A binder to this site on PTS lactose/cellobiose transporter subunit IIA, from Bacillota, faces a helical surface in which hydrophobic and acidic side chains lie close together. The chemical problem is to cover the nonpolar groups while accommodating carboxylates that are costly to remove from water. Every structure and every effect on binding described here comes from computational prediction, and none has been measured.

Target sequence: MTDKNVKNNKNETSVDDAKYLTAFQVISTAGDARSSAMEATKKAREFKFNEAEDLLKEANETLIKSHNIQTSLLTDEANGKKNDINIILIHALDHLTMATMAIDDAKEFISLYKMIYDLKNK

Starting minibinder, 63 residues: DEQIRRYIRALRRMFKVEEKLDVARREYLIADEDERAEILEEIQGYEEEIEEIKAELRRIKNE

The two are predicted to dock like this:
């Protein structure tokens, strides 16, 4: 006879698990956006501007997805566990900020390398 | 070229402010309640400064 290991899931615990998963999704997609922006900068340094612009577009689209996920997380945050959830939310916000800054930096590097390229080819 | 030199100087200023902003955000995470209000003011100031430098970069690019 086989013993059953049926676990009772509390709604409170299940909600906390979903919030942690959502916060990690924000962190992961923000990291993807940041990575694409950094690659765009590398392509711009190589004067591959079409590739750089495509990567920057991808980074922006991914950042928008990450931002939308975080908006959903903040909407659902009302009565979660304060200490643990607040730390995860702060980390998610930090990753969104880093991705935003990387995209802004990539835009400026693309502009700079275009100016350098134009000067070299006049 | 003076345009490119001005652009590089403004971009270096932006990176310095971004570094300060990153430090301030990390300090905010570990600060107690008394310190957080001052750190938040610093963060907002750095964010405003970055936006001003971005406007300067756009101006230089369009010259």

In the starting model, binder helix 1 supplies most of the interface, running from target M115, I116 and L119, beside binder I4, to target I90, beside binder L29. Helix 2 adds contacts with target D104 and E108. Each variant is made from, and compared with, the incumbent, meaning the best design so far.

The K61N variant ranks lower than the starting design. Binder K61, on helix 2, only grazes target S111, yet with asparagine there the binder has no reliably predicted placement. The mutation removes a positive charge near an acidic surface, which may matter, but so light a contact does not explain the result.

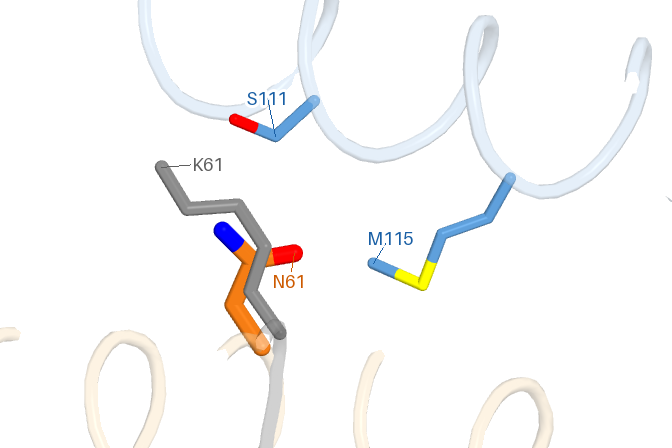
Binder mutation K61N beside target S111 and M115, with the old side chain gray, the new one orange and target residues blue, as in the other close-ups. These views use one predicted model apiece and draw its polar contacts as dashes; the discussion ignores those that don't recur across predictions.

For R25Q, on helix 1, the predicted effect is negative. Binder R25 rests against target T97, and the glutamine variant yields no dependable model of the complex. Glutamine is shorter and neutral, so the loss of either reach or charge could be responsible.

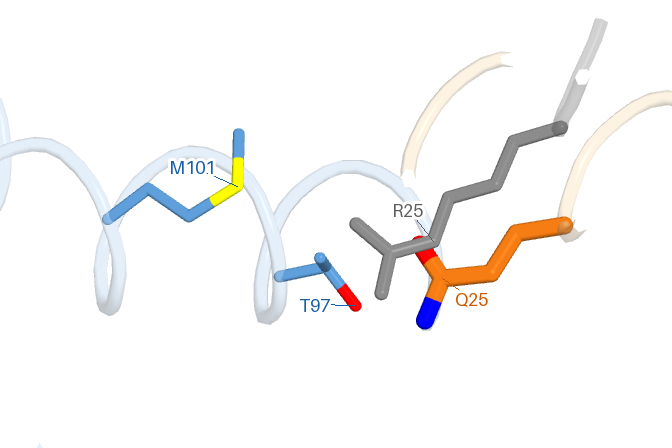
Binder mutation R25Q with target T97 and M101.

The variant combining Y7F and E38A is expected to be a weaker binder. Y7, on binder helix 1, hydrogen-bonds to target E108 and lies against L112 and M115, whereas E38, on helix 2, has no persistent target contact. Phenylalanine keeps the ring and drops the hydroxyl, but the variant's docking is uncertain and neither mutation can be singled out.

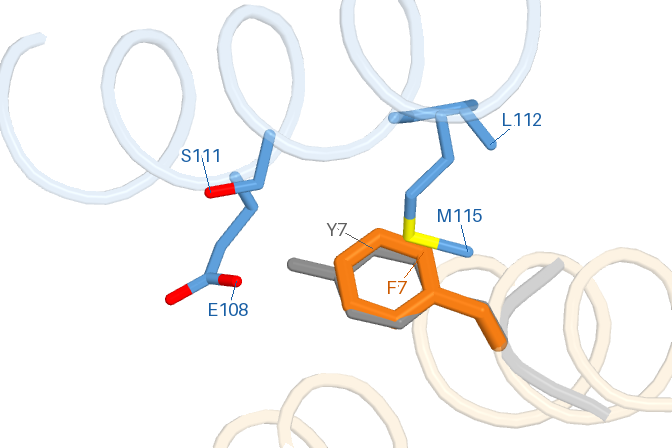
Binder mutation Y7F in superposed models, with target E108, S111, L112 and M115.

Together, I4Q and M14I on helix 1 rank lower. Binder I4 sits against the hydrophobic cluster of target M115, I116 and L119, while binder M14 only brushes target D105 and E108. The variant cannot be placed with confidence. A polar amide plausibly suits that cluster poorly, although the β-branched isoleucine at position 14 may also contribute.

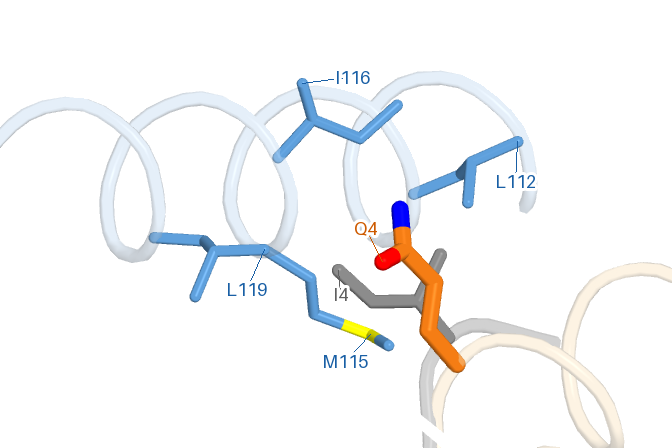
Binder mutation I4Q in superposed models, with target L112, M115, I116 and L119.

K54N has a negative predicted effect. From helix 2, binder K54 lies against target D104 and forms a salt bridge with it. Asparagine has neither the charge nor the length to reproduce this pairing, a likely reason why no well-defined complex emerges.

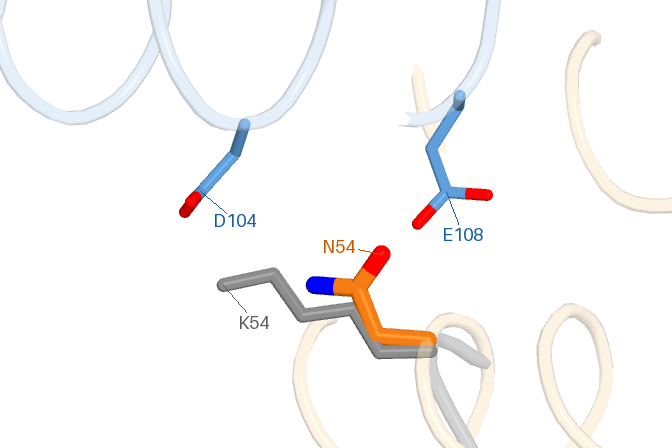
Binder mutation K54N in superposed models, with target D104 and E108.

With R25H and K61P, the design ranks lower. The mutations replace the arginine that meets target T97 and the lysine that skims target S111, and the resulting binding mode is unresolved. Histidine is shorter than arginine and mostly uncharged, and proline may disturb the end of helix 2, so either could account for the decline.

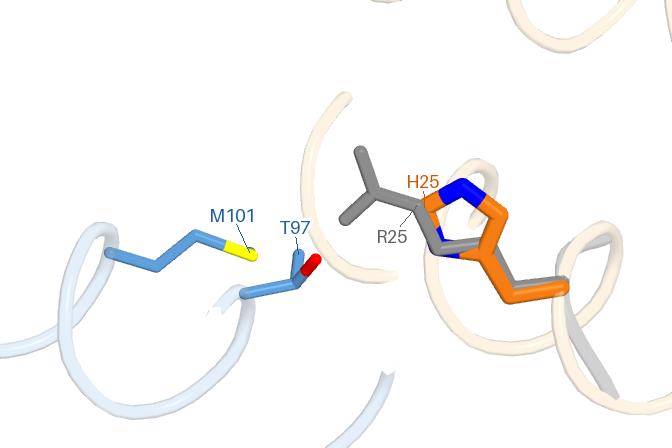
Binder mutation R25H in superposed models, with target T97 and M101.

The Y7N and F15L variant is expected to be a weaker binder. It gives up both the tyrosine that meets target E108, L112 and M115 and the helix 1 phenylalanine that covers target D105 and F109. Its own contacts cannot be assigned reliably. Loss of aromatic surface is a reasonable explanation, with each position's share unknown.

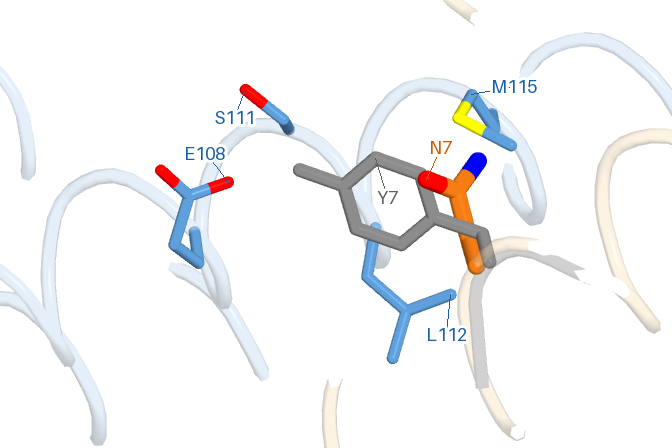
Binder mutation Y7N in superposed models, with target E108, S111, L112 and M115.

The predicted effect of E18D is negative. Binder E18, midway along helix 1, leans on target M101 while holding its carboxylate near that of target D105. Aspartate retains the charge, offers less packing surface and favors helices less, which may be why the variant's position on the target is uncertain.

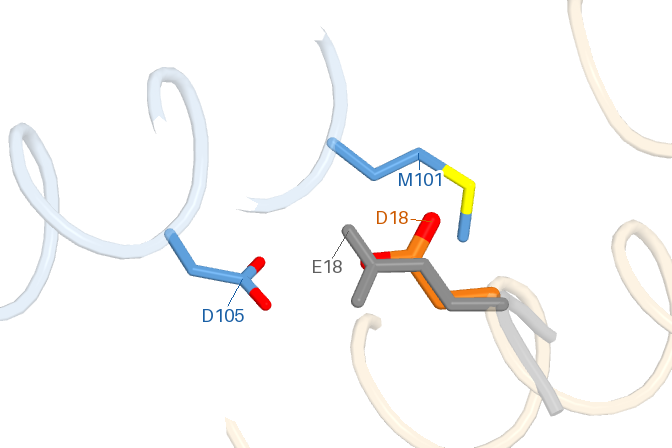
Binder mutation E18D with target M101 and D105.

Pairing D1S with I53L gives a variant that ranks lower, so the starting design remains the incumbent. Binder D1, in the N-terminal loop, hardly reaches target L119, and I53, on helix 2, makes no lasting target contact. No trustworthy complex is predicted, and these contacts do not reveal why.

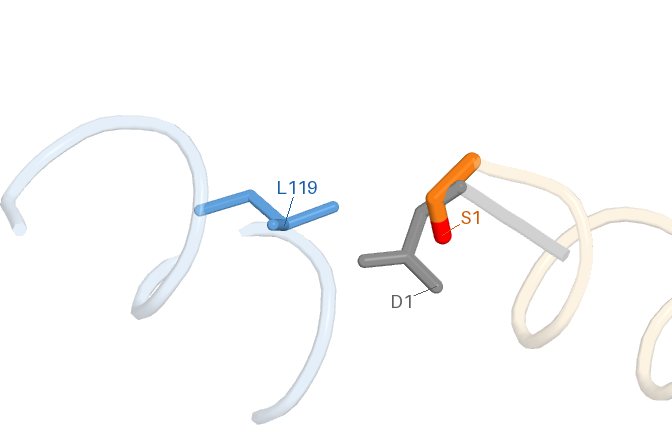
Binder mutation D1S with target L119.

D22L has a large positive predicted effect, and this variant becomes the incumbent. Binder D22, on helix 1, places a negative charge close to target D94, whereas L22 packs against target T97 and M101. The mutation probably helps in two ways, relieving repulsion between carboxylates and giving the threonine methyl group and the methionine a nonpolar partner.

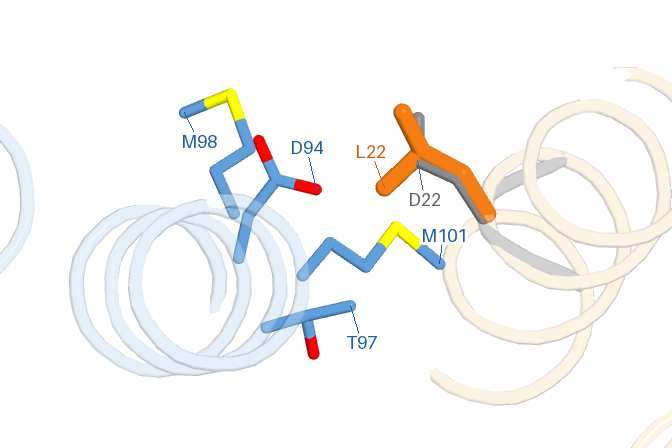
Binder mutation D22L in superposed models, with target D94, T97, M98 and M101.

The L21I and L22A variant ranks lower than the new incumbent. Binder L21 rests on target M101, but I21 only grazes target T97, and A22 keeps neither of the leucine's contacts with T97 and M101. Binder R25 gains a hydrogen bond to target T97, which apparently does not offset the thinner packing. Both leucines are retained, though their separate contributions are unresolved here.

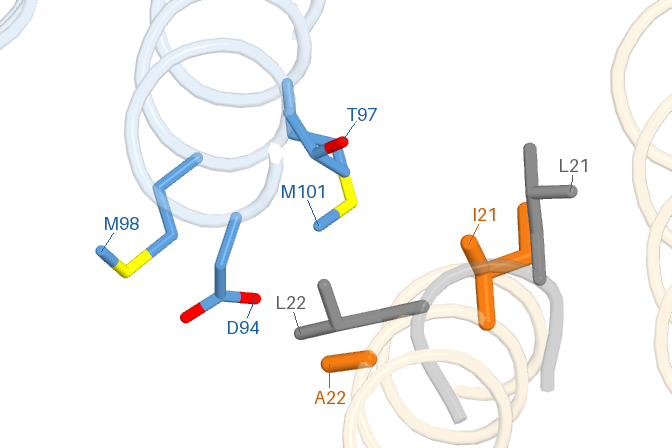
Binder mutations L22A and L21I with target D94, T97, M98 and M101.

With F15K and E18S, the design is expected to be a much weaker binder. Binder K15 forms a salt bridge with target D105 in place of the phenylalanine's packing against D105 and F109. Binder S18 removes a like charge near D105 but scarcely reaches target M101. The charges look better matched, so lost packing at one or both positions is the likelier cause.

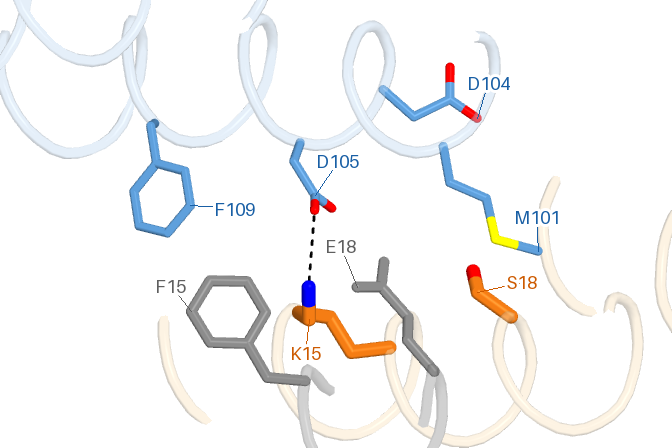
Binder mutations E18S and F15K with target M101, D104, D105 and F109.

For I4V with R25A, the predicted effect is strongly negative. Both shorten side chains that touch the target, one at M115, I116 and L119 and the other at T97, and the binder is no longer docked with confidence. Trimming widely separated supports of helix 1 may loosen the whole interface, although one mutation could dominate.

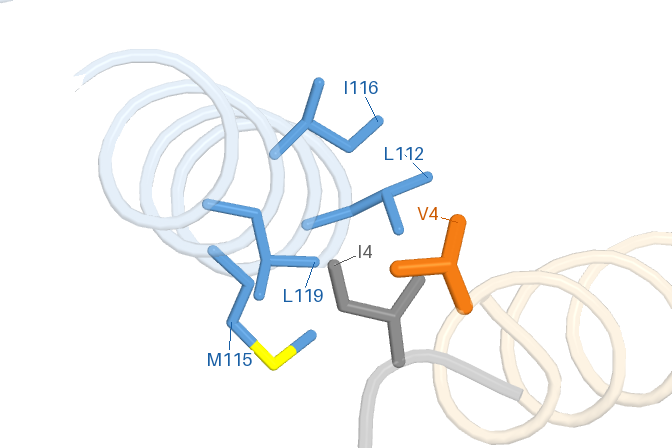
Binder mutation I4V with target L112, M115, I116 and L119.

The variant carrying Y7F and E18Q ranks higher, and both mutations join L22 in the incumbent. Binder F7 loses the hydrogen bond to target E108 but packs against E108, S111, L112 and M115. Binder Q18 stays on target M101 and hydrogen-bonds to target D105, where glutamate presented a like charge. Binder R25 also gains a hydrogen bond to target T97.

Glutamine is the only replacement tried at position 18 that removes the charge while preserving length, which makes it an attractive explanation. Still, Y7F is never tested alone, and its earlier lower ranking, with E38A and before L22, does not establish its role here.

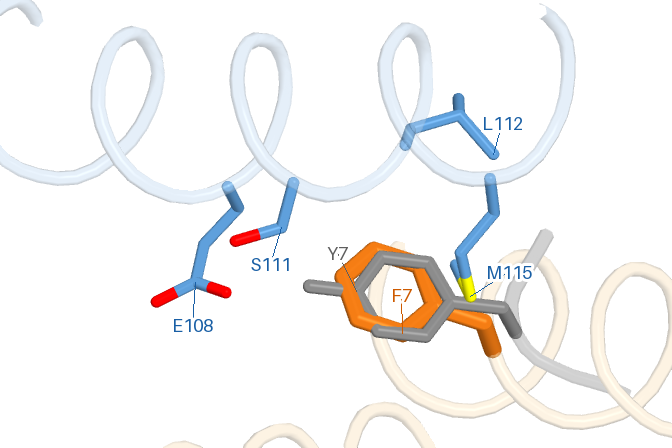
Binder mutation Y7F with target E108, S111, L112 and M115.

Introducing I4T and F15W is expected to give a much weaker binder. Threonine puts a smaller, more polar group where isoleucine meets target M115, I116 and L119, and tryptophan enlarges the ring that meets target D105 and F109. Poorer hydrophobic coverage and crowding are both possible, but the modelled complex is too uncertain to distinguish them.

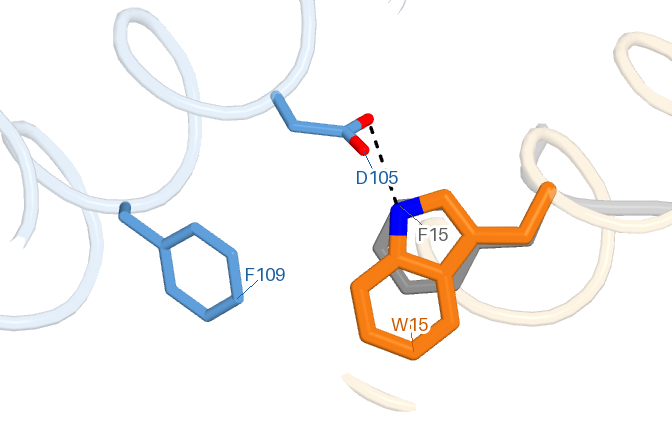
Binder mutation F15W with target D105 and F109.

F7W combined with K54R ranks far lower. In the incumbent, binder F7 fits against target E108, S111, L112 and M115, and binder K54 pairs with target D104. The variant has no convincing bound arrangement despite preserving aromatic character and positive charge, suggesting that size or shape matters at one or both positions.

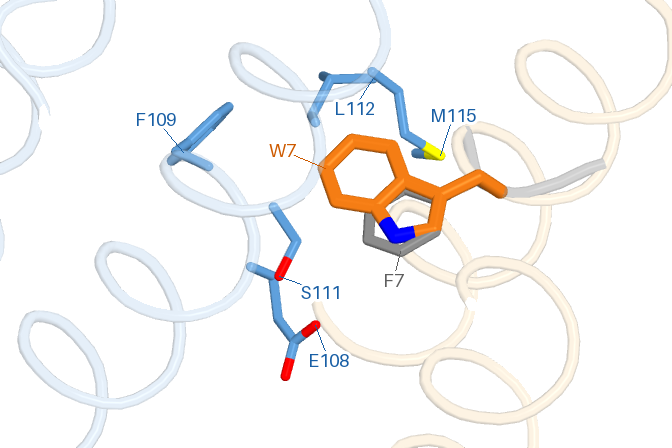
Binder mutation F7W in superposed models, with target E108, F109, S111, L112 and M115.

The predicted effect of I30A is about neutral, and the incumbent stands. Binder I30, on helix 1, makes only glancing contact with target I90, and alanine has no consistent contact, as fits a peripheral position. The hydrogen bond from binder R25 to target T97 also disappears without evident cost.

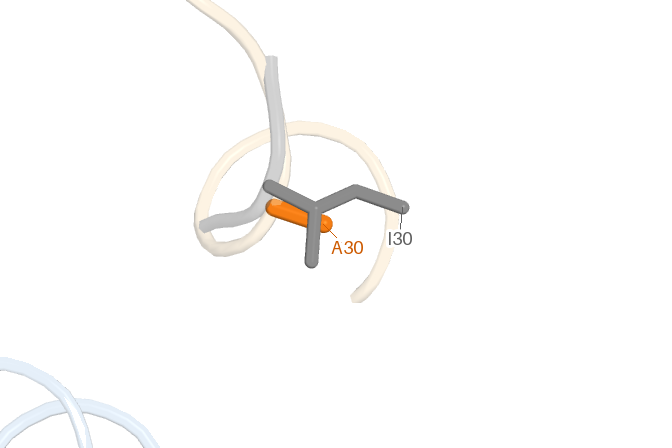
Binder mutation I30A in superposed models, with no target residue near enough to be drawn.

L29Y ranks about level with the incumbent and is not carried forward. Leucine and tyrosine at this helix 1 position both lie against target I90 and L93, so the patch appears to accept either an aliphatic or an aromatic partner. Binder R25 again loses its hydrogen bond to target T97, suggesting that this bond contributes little.

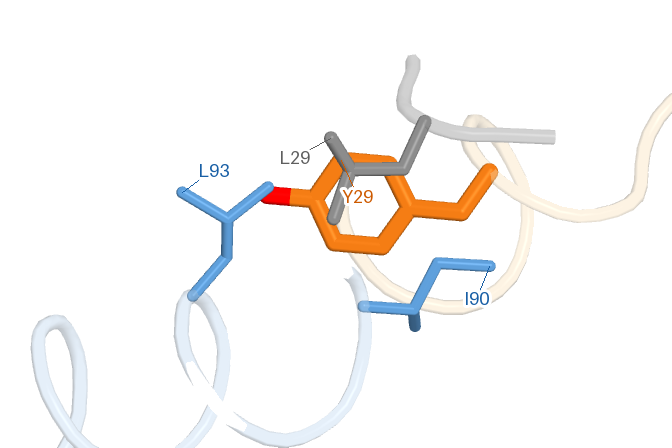
Binder mutation L29Y with target I90 and L93.

The best design overall carries Y7F, E18Q and D22L. It ranks far higher than the starting design, and its interface is predicted with confidence.

Final sequence: DEQIRRFIRALRRMFKVQEKLLVARREYLIADEDERAEILEEIQGYEEEIEEIKAELRRIKNE

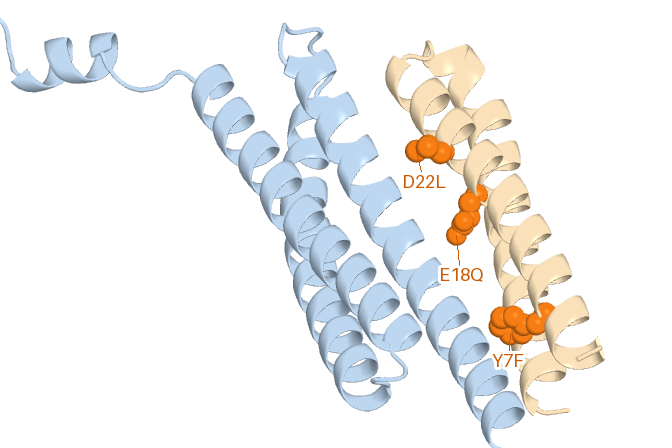
The whole final complex, with the target pale blue, the binder pale orange and the side chains introduced by Y7F, E18Q and D22L as orange spheres.

For this target, the predictions favor a helix that covers the nonpolar patches without setting acids against the carboxylates between them. The clearest evidence is at binder position 22, where leucine on target T97 and M101 is strongly preferred to aspartate near D94. Beside it, the favored design holds target M101 with binder L21 and Q18, the latter a neutral side chain long enough to pack while hydrogen-bonding to target D105.

Further along, the models favor a full-sized aliphatic residue, binder I4, on target M115, I116 and L119, and phenylalanines at binder positions 7 and 15, against target L112 and M115 and against F109, respectively. These preferences rest on paired mutations and are less certain individually. Binder position 29 can cover target I90 and L93 with leucine or tyrosine, and position 30 tolerates alanine.

Long basic side chains are preferred to shorter amides at binder K54, R25 and K61, which meet target D104, T97 and S111, respectively. The final model also pairs binder R26 with target D94, an interaction no mutation tests directly. The predictions argue against acidic residues facing target D94 or D105, against shrinking the main hydrophobic contacts or trading them for polar bonds, and against assuming that a larger side chain of the same class will fit.